# Shaping an antibody against glycine cleavage system H protein

The target is glycine cleavage system H protein from Leptospira biflexa serovar Patoc.

Target sequence, whose residues are written without a prefix: MADTQAKDGYYYTEKHEWVKVEGDVALIGITDFAQNALGDIVFIDLPKPGKQIKAKDSLGTIESVKAAEDLYSPISGEVVETNATLGSNPQAVNAEPFDTWMVKLKNIQTSELGGLLTAAQYKEYVSKLD

Starting antibody Fv, with heavy (H:) and light (L:) chains each numbered sequentially: VH: QVQLVQSGAEVKKPGSSVKVSCKASGGTFNAPRVSWVRQAPGQGLEYLGYINLDTDEARYNQKFKGRVTITADKSTSTAYMELSSLRSEDTAVYYCARHSMSLFEEIPEFYWGQGTMVTVSS VL: DVVMTQSPLSLPVTLGQPASISCRSSQSLVFNKSNTELYWFQQRPGQSPRRLIYKVSNRDSGVPDRFSGSGSGTDFTLKISRVEAEDVGVYYCMQGIGAFLTFGQGTKLEIK

Predicted structure:
Amino acid sequence: MADTQAKDGYYYTEKHEWVKVEGDVALIGITDFAQNALGDIVFIDLPKPGKQIKAKDSLGTIESVKAAEDLYSPISGEVVETNATLGSNPQAVNAEPFDTWMVKLKNIQTSELGGLLTAAQYKEYVSKLD
Amino acid sequence: QVQLVQSGAEVKKPGSSVKVSCKASGGTFNAPRVSWVRQAPGQGLEYLGYINLDTDEARYNQKFKGRVTITADKSTSTAYMELSSLRSEDTAVYYCARHSMSLFEEIPEFYWGQGTMVTVSS
Amino acid sequence: DVVMTQSPLSLPVTLGQPASISCRSSQSLVFNKSNTELYWFQQRPGQSPRRLIYKVSNRDSGVPDRFSGSGSGTDFTLKISRVEAEDVGVYYCMQGIGAFLTFGQGTKLEIK
């Protein structure tokens, strides 16, 4: 469980979103740190396919038993798909945060990854938080 | 300096509708939400709902469901609130507020518009 | 919905004296150890609200140090150490933990 703070090959924001590039698309989710801070997730509101997203735009809202938090995009792109299983099983984000993608983007700009944290940088960032 | 500028005061008859605008100007806003709050004369603040400018998703306080419609135009950084089937009880100052909903931010952004007086009288 | 309850609703104060306003929430506003989502706003006569305090105890930019916030969990207090004439107005607590914002009823501060 200590090794689940970050996955190598993913990129991270300081708001605890991750992005994984697969071919010409990007998958977006939240980290183990974020899901643990939020607690049991009960509702997730995500954008419709076709929305144009800029880096740092809000992608929607995650609600837990104790709090509501906006999800922000690490990179720019067009929403291709949202993870349909999250409508009936939002707790999958709690159980497998790095394997449970929430939004898929196409037409991404891979140069924007240079502004994000690597797994090592994200682990260091989190280690400084209380 | 960043500011939210709302449309001017309105005098309306019962049964009609009103549409109030809220435009961000004078700087860069990173907060995605515009919330709408009203204040009847001598009363407290009452929440109507919000829109996310980045997703165009709107959510409403159930008390106003069916009478309020919140929309936005991201290209002009403007949100709109429309309240239909007006009654005298809807006489109030209507405020927009632009804010973030990020629990991981140290200092969340929160800005109020100047308010728009809507008077409903026969 | 998170219900916010303020007391008193009317607060007449002698100029230069302290004032204290209580706010209670129907559920915990704690997100984590460093973030409890309780906010205070001041509304001067004829003006829109202005944020005074964010996250229980942090003064916003330009807010005088005579204003202080405290509390935890569900019980919170706004204090003014020495009331000045410019402090006349209505004070609101607000929660930011849920998707919808909710406000206390407001406390009208007057100089008597």
């Amino acid at each position: 469980m200590a090794d689940t703070q970050a996955k190598d090959g993913y990129y991270y924001t300081e708001k605890h979103e991750w992005v994984k590039v697969e071919g010409d698309v990007a998958l977006i989710g939240i980290t183990d740190f974020a899901q643990n801070a939020l607690g049991d997730i009960v509702f997730i509101d995500l954008p419709k396919p076709g929305k144009q997203i800029k880096a740092k735009d809000s992608l929607g809202t995650i609600e837990s038993v104790k709090a509501a938090e906006d999800l922000y995009s690490p990179i720019s792109g067009e929403v291709v798909e949202t993870n349909a299983t999250l409508g009936s099983n939002p707790q999958a984000v709690n159980a497998e945060p790095f394997d449970t993608w929430m939004v898929k983007l196409k037409n991404i700009q891979t140069s924007e990854l240079g502004g994000l944290l690597t797994a090592a940088q994200y682990k260091e960032y989190v280690s400084k938080l209380d | 300096q960043v500011q939210l500028v709302q449309s001017g005061a309105e005098v309306k008859k019962p049964g009609s509708s009103v549409k109030v605008s809220c435009k961000a100007s004078g700087g860069t806003f990173n907060a995605p939400r515009v919330s709408w709050v009203r204040q009847a004369p001598g009363q407290g603040l009452e929440y109507l709902g919000y829109i996310n400018l980045d997703t165009d998703e709107a959510r409403y306080n159930q008390k106003f469901k069916g009478r309020v419609t919140i929309t936005a135009d991201k290209s002009t950084s403007t949100a709109y609130m429309e309240l239909s089937s007006l009654r005298s009880e809807d006489t109030a100052v209507y405020y927009c507020a632009r804010h973030s909903m990020s629990l991981f931010e140290e200092i969340p952004e929160f800005y109020w518009g100047q308010g728009t007086m809507v008077t409903v009288s026969s | 919905d998170v219900v916010m309850t303020q007391s008193p609703l009317s607060l007449p104060v002698t100029l230069g004296q302290p004032a204290s306003i209580s706010c209670r929430s129907s559920q915990s506003l704690v997100f984590n150890k460093s973030n409890t989502e309780l906010y205070w706003f001041q509304q001067r006569p004829g003006q829109s609200p202005r944020r005074l305090i964010y996250k229980v105890s942090n003064r916003d930019s330009g807010v005088p140090d005579r204003f202080s916030g405290s509390g935890s969990g569900t019980d919170f207090t706004l204090k003014i150490s020495r009331v000045e004439a410019e402090d006349v107005g209505v004070y609101y607590c607000m929660q930011g933990i849920g998707a919808f914002l909710t406000f206390g009823q407001g406390t009208k501060l007057e100089i008597k």

All structures and binding effects described here are computed, and however believable they look, none has been measured.

## The CDR loops around the target's strands

What happens when H:S102Y, H:L103F and L:K33N are made together? In the starting design, H:S102 rests against Y72, H:L103 contacts A68 and hydrogen-bonds to E69 through its backbone, and L:K33 grazes D130.

Predicted binding is reduced, so the starting design remains the parent sequence, on which the next variant is built. H:Y102 reaches K15, E69 and Y72, and H:F103 lies over A67, A68 and E69, but the backbone bond to E69 is gone and H:F104 leaves A34. L:N33 finds no lasting partner. Two added rings may crowd CDR-H3, though no single mutation can be blamed.

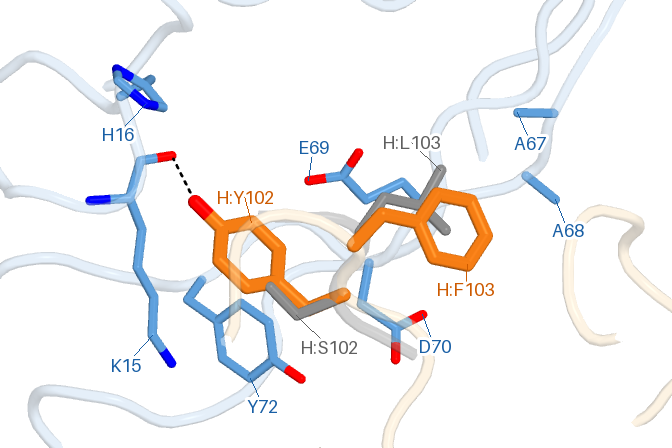
H:S102Y and H:L103F near K15, A68, E69 and Y72, with old side chains gray, new ones orange and target residues blue. Here and below, any dashes link polar atoms that lie close in one sampled model; the text follows the consensus of the predictions, so the two can differ.

How does the pair H:D54S and L:I97L fare? H:D54 in CDR-H2 bonds to the backbone of S58 but sits beside D57, another acid. L:I97 in CDR-L3 touches A67 and pairs its backbone with that of A68.

Predicted affinity rises, and both mutations enter the parent sequence. H:S54 hydrogen-bonds to the side chain and backbone of S58, and its own backbone bonds to K51. L:L97 keeps the isoleucine's contacts. Relief of repulsion from D57 is a plausible contribution, but the two mutations are not separated here.

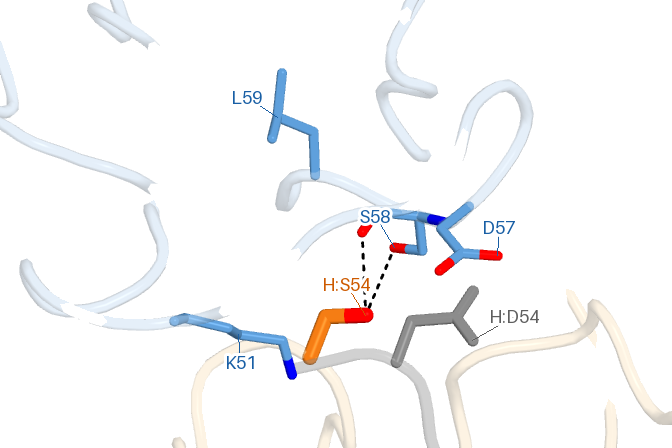
H:D54S beside target residues K51, D57 and S58.

What do L:N32L and L:K33P do in CDR-L1, where the asparagine has no stable contact and the lysine only brushes D130?

Predicted binding is essentially unchanged, and neither is kept. L:L32 meets the helix residues F33 and A37, and L:P33 settles against D130. Extra contact at this edge apparently adds little.

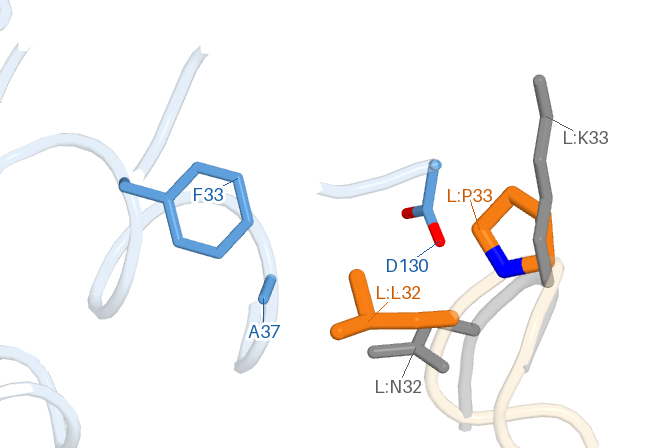
L:N32L and L:K33P with target residues F33, A37 and D130.

## CDR-H2 and its surroundings

Does it matter if H:E57K reverses a charge while L:G98Q adds a side chain? H:E57 lies against the similarly charged D45, and L:G98 makes faint contact with A68.

The pair is predicted to be helpful and joins the parent sequence. H:K57 lies along F43 and D45, L:Q98 skims V65, K66 and A68, and H:Y50 gains a hydrogen bond to E63. Removing an acid near D45 could help, as could replacing a flexible glycine in CDR-L3; this variant cannot tell which.

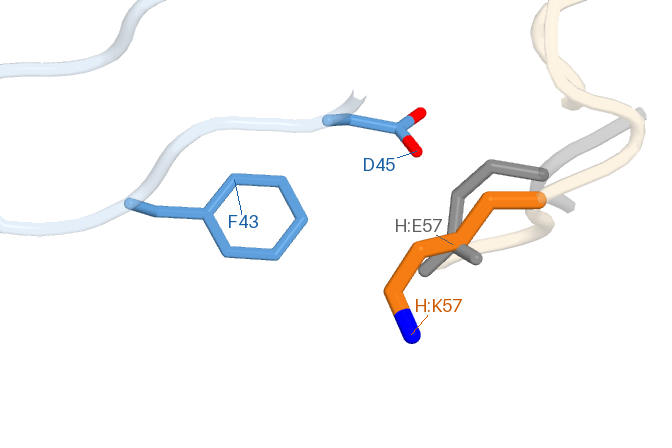
H:E57K next to target residues F43 and D45.

Suppose H:K57F puts a ring where the lysine meets F43 and D45, and L:K33P replaces the lysine grazing D130. What follows?

Predicted affinity holds about level, and the parent sequence stays. H:F57 covers the same two residues, and L:P33 sits closer against D130. A positive charge at H:57 therefore seems unnecessary.

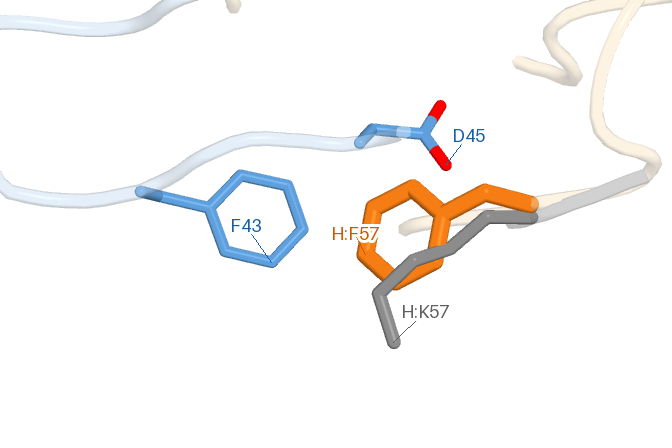
H:K57F with target residues F43 and D45.

What about H:S54D with H:I107R and L:N32T? The serine bonds to S58 and K51, while H:I107 and L:N32 have no steady target partner.

The combination is predicted to be harmless but is not adopted. H:D54 keeps a bond to S58 and forms a salt bridge with K51, H:R107 stays free of the target, and L:T32 just reaches A37. The aspartate now pairs with a lysine instead of crowding D57, which may explain why it is tolerated. This cautions against crediting serine alone for the earlier gain.

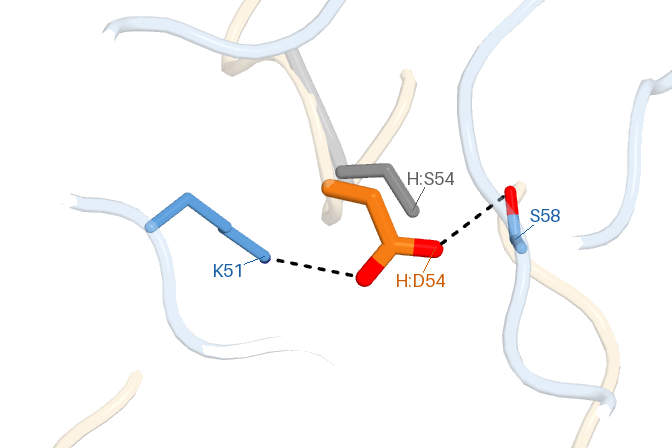
H:S54D alongside target residues K51 and S58.

What is the effect of H:M101K, L:V30Y and L:Q98V? H:M101 in CDR-H3 leans on A68 and makes backbone hydrogen bonds with D70. L:V30 brushes K66, and L:Q98 lightly touches V65, K66 and A68.

Predicted affinity falls, and the variant is set aside. H:K101 retains the backbone pairing with D70 and bonds to the backbone of A68, while L:Y30 and L:V98 make only glancing contact. In CDR-H2, H:Y50 loses E63 and H:N52 trades T61 for S58. The contacts do not single out a cause.

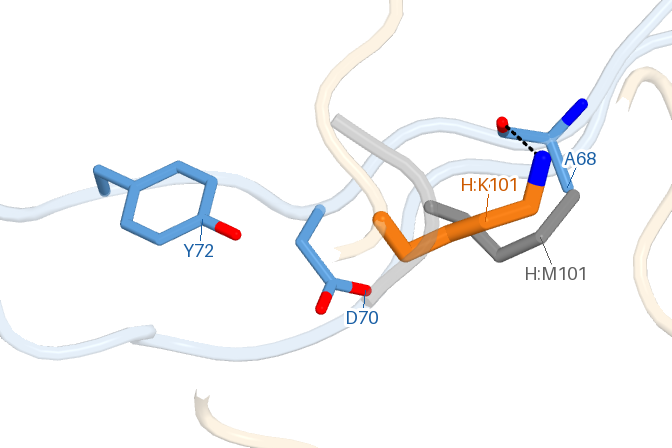
H:M101K near target residues A68, D70 and Y72.

How does the interface respond to H:T55Y and L:K33H? H:T55 hydrogen-bonds to D45 and nestles against D45, L46 and P47, while L:K33 grazes D130.

Together they are predicted to be harmful, so the parent sequence stands. H:Y55 bonds to D45 and T61 and reaches L59 and G60, but leaves L46. L:H33 bonds to the backbone of L129. Meanwhile H:N52 loses T61 and H:Y50 loses E63, suggesting that the large ring gains its contacts by displacing its neighbors.

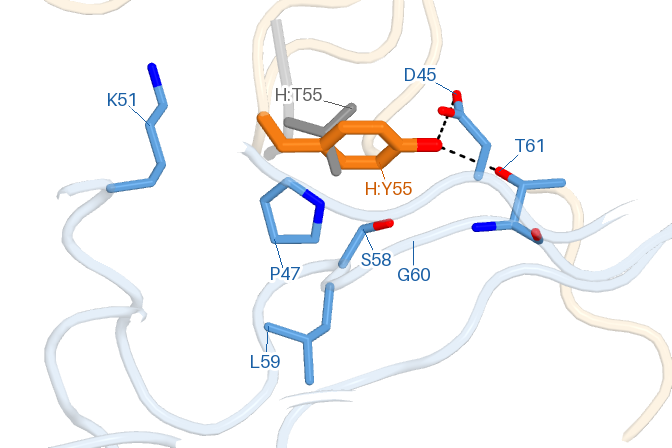
H:T55Y among D45, P47, L59, G60 and T61, with the old binder laid onto the new pose.

What comes of H:K57T, L:K33N and L:Q98L? H:K57 contacts F43 and D45, L:K33 brushes D130, and L:Q98 skims V65, K66 and A68.

There is little change in predicted binding, and none is carried forward. H:T57 hydrogen-bonds to D45, L:N33 still grazes D130, and L:L98 lightly spans V65 to A68. Both H:57 and L:98 appear to accept quite different chemistry.

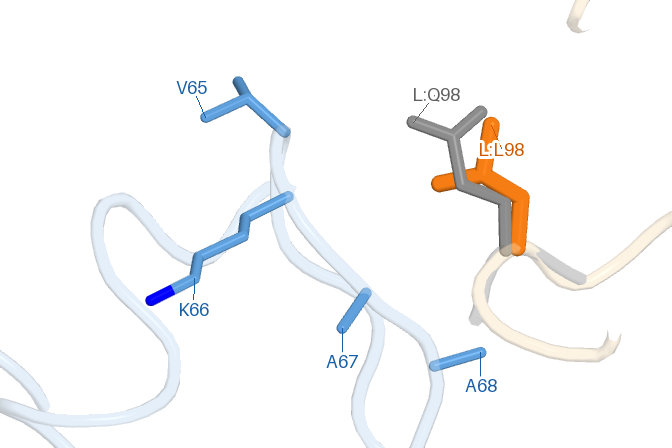
L:Q98L beside target residues V65, K66, A67 and A68.

## CDR-L1 and CDR-H3 beside the target helix

What if H:S102R and L:F31E introduce two charges? H:S102 hydrogen-bonds to Y72. L:F31 sits against A37, L38 and A67, with its backbone bonded to K66.

Predicted binding is reduced, and both are discarded. H:R102 lies against D70 and Y72. L:E31 keeps A37 and the backbone bond but loses L38 and A67. A carboxylate is probably a poor substitute for a ring on this nonpolar patch, although the arginine may share the blame.

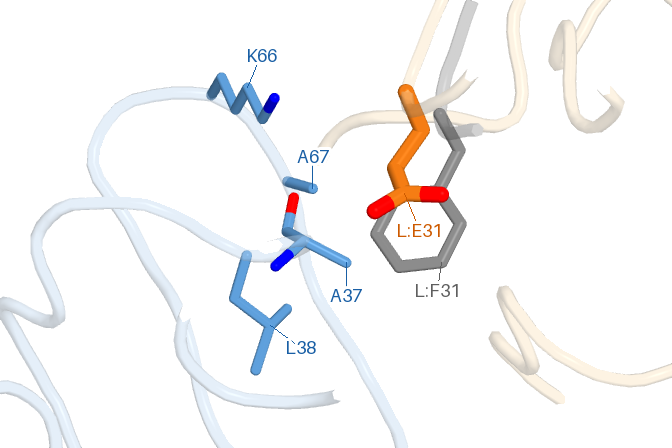
L:F31E with target residues A37, L38, K66 and A67.

And H:S102Q, L:F31D and L:Q98W? These replace the serine bonded to Y72, the ring on A37, L38 and A67, and the glutamine skimming V65, K66 and A68.

Predicted affinity falls sharply, leaving the parent sequence in place. H:Q102 still bonds to Y72 and reaches K15, and L:W98 rests on V65 and K66. L:D31, however, retains only a faint touch on K66. Losing both the nonpolar contacts and the backbone bond at L:31 is a likely contributor.

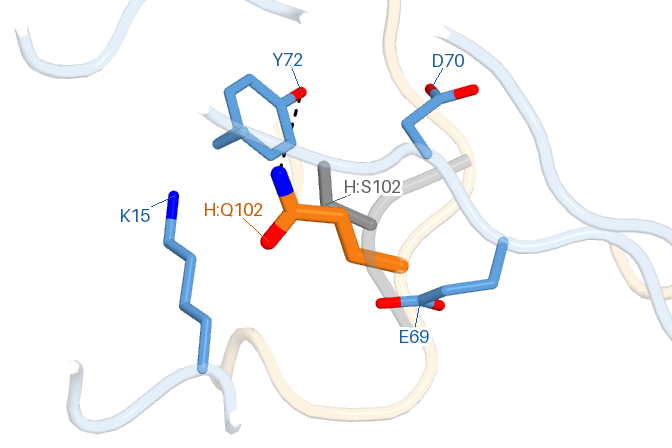
H:S102Q near target residues K15, E69, D70 and Y72.

Where do H:M101I, H:L103N and L:F31E lead? Both heavy-chain residues contact A68, with the backbone of H:M101 bonded to D70 and that of H:L103 to E69. L:F31 covers A37, L38 and A67.

This variant is predicted to be very harmful and is dropped. H:I101 loses the backbone-to-backbone pairing with D70, and H:N103 leaves A68 for K15, E17 and Y72. L:E31 abandons the nonpolar patch and ends up beside the acidic E69. New polar bonds seemingly cannot repay the lost hydrophobic contact and added repulsion.

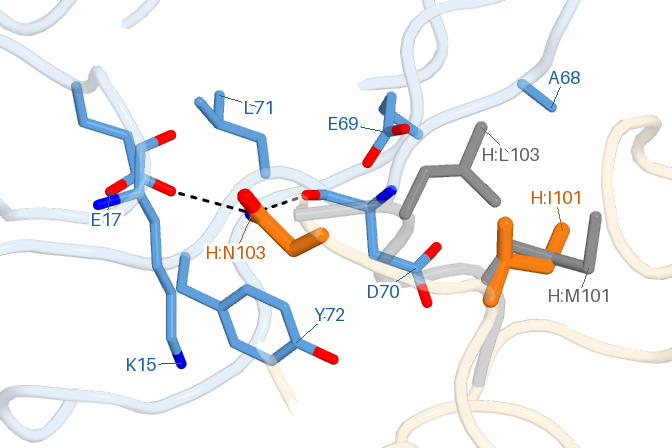
H:L103N and H:M101I among target residues K15, E17, A68, E69, D70 and Y72.

## The strand contacts and the interface rim

What results from H:N52H, H:K57F and H:S102A? H:N52 hydrogen-bonds to T61, H:K57 lies along F43 and D45, and H:S102 bonds to Y72.

Predicted binding is slightly improved, and all three pass into the parent sequence. H:H52 bonds to both S58 and T61 while resting on G60. H:F57 keeps the lysine's partners, and H:A102 gives up Y72 and only brushes E69. The histidine's wider reach is an appealing explanation, but its effect is not isolated.

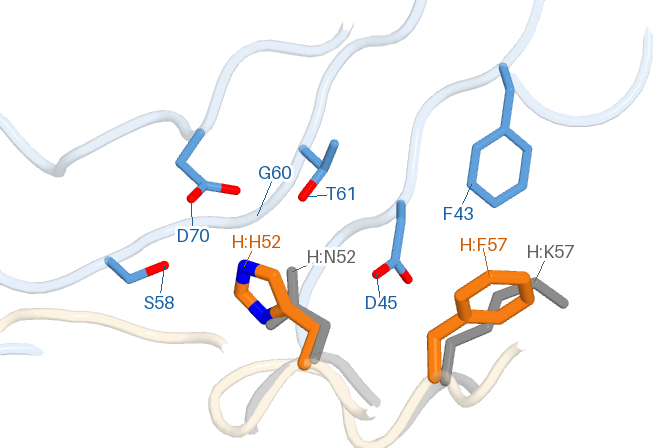
H:N52H and H:K57F with target residues F43, D45, S58, G60 and T61.

What happens when H:F57E and L:L97I restore two starting residues? H:F57 touches F43 and D45, while L:L97 contacts A67 and pairs with the backbone of A68.

Predicted affinity hardly moves, and the parent sequence is retained. H:E57 again sits by the like charge of D45, and L:I97 keeps the leucine's contacts. Repulsion at H:57 thus looks minor, which hints that L:G98Q mattered in the earlier gain.

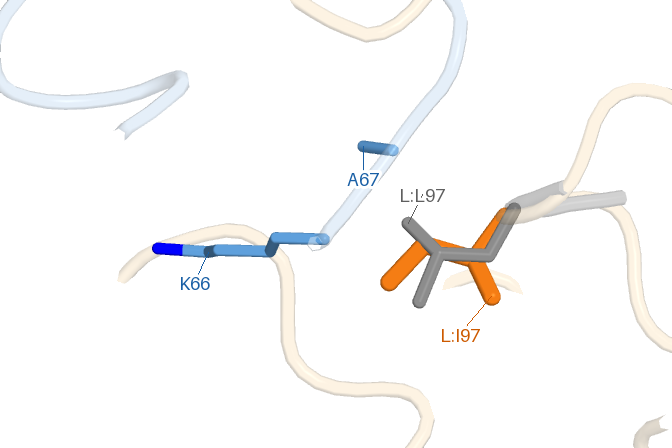
L:L97I beside target residues K66 and A67.

How do H:F57G and H:E106L play out? The first removes the side chain touching F43 and D45, and the second replaces an acid with no lasting target contact.

They are predicted to be harmless, though neither is kept. H:G57 scarcely reaches D45, H:L106 meets K15, and H:Y50 regains its bond to E63. Either the ring contributes little or the new contacts offset its loss.

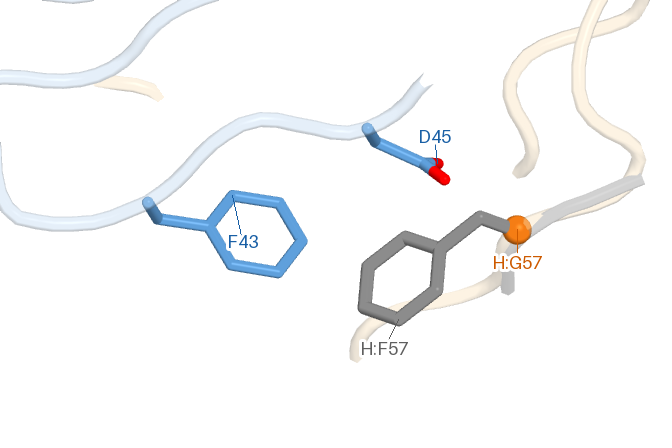
H:F57G near target residues F43 and D45.

What does H:M101S do alongside L:N32L and L:K33P? H:M101 rests on A68 and D70 and bonds to D70 through its backbone, L:N32 has no steady partner, and L:K33 now lies against D130.

Predicted binding is about unchanged, so the parent sequence stays. H:S101 loses the methionine's packing but preserves the backbone bonds, while L:L32 touches A37 and L:P33 keeps D130. At H:101, the backbone may matter more than side-chain bulk.

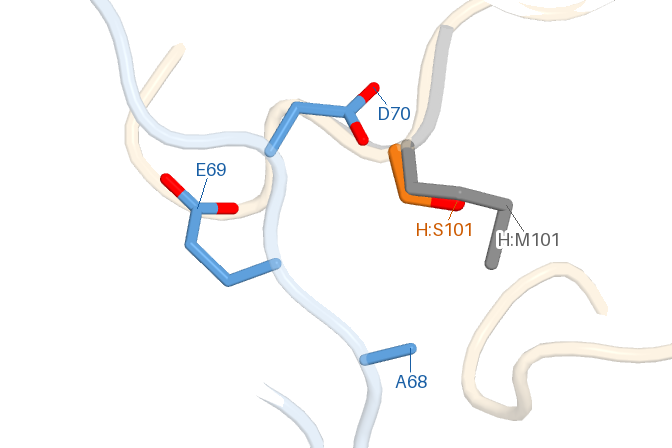
H:M101S with target residues A68, E69 and D70.

## The whole interface

The best design overall carries H:N52H, H:D54S, H:E57F, H:S102A, L:I97L and L:G98Q. Its predicted binding is greatly improved over the start, and its interface is modelled with confidence.

Its sequence is: VH: QVQLVQSGAEVKKPGSSVKVSCKASGGTFNAPRVSWVRQAPGQGLEYLGYIHLSTDFARYNQKFKGRVTITADKSTSTAYMELSSLRSEDTAVYYCARHSMALFEEIPEFYWGQGTMVTVSS VL: DVVMTQSPLSLPVTLGQPASISCRSSQSLVFNKSNTELYWFQQRPGQSPRRLIYKVSNRDSGVPDRFSGSGSGTDFTLKISRVEAEDVGVYYCMQGLQAFLTFGQGTKLEIK

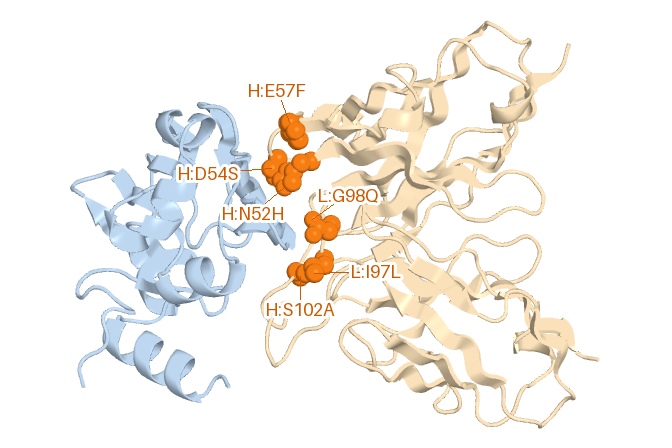
The whole final complex, with the target pale blue, the binder pale orange and side chains that differ from the start as orange spheres.

The predictions favor a binder that holds the target's A68 to D70 strand through backbone hydrogen bonds from L:97, H:101 and H:103, with nonpolar side chains around them. L:F31 covers A37, L38 and A67, H:L103 rests on A68, and H:F104 meets H16, A34 and A37. Leucine or isoleucine serves at L:97. H:R33 and H:R59 add salt bridges to D70 and E63, although they, like H:F104, are never varied.

In CDR-H2, the favored design has histidine at H:52 and serine at H:54 bonding around S58 and T61, and a compact threonine at H:55 by D45. A small residue suits H:102, and glutamine or leucine fits L:98. H:57 is permissive, and added contact at L:32 and L:33 brings no clear predicted gain.

The predictions argue most consistently against an acid at L:31. They also disfavor variants with large residues at H:55 or H:102, lysine or isoleucine at H:101, or phenylalanine or asparagine at H:103, though each of these appears only alongside other mutations.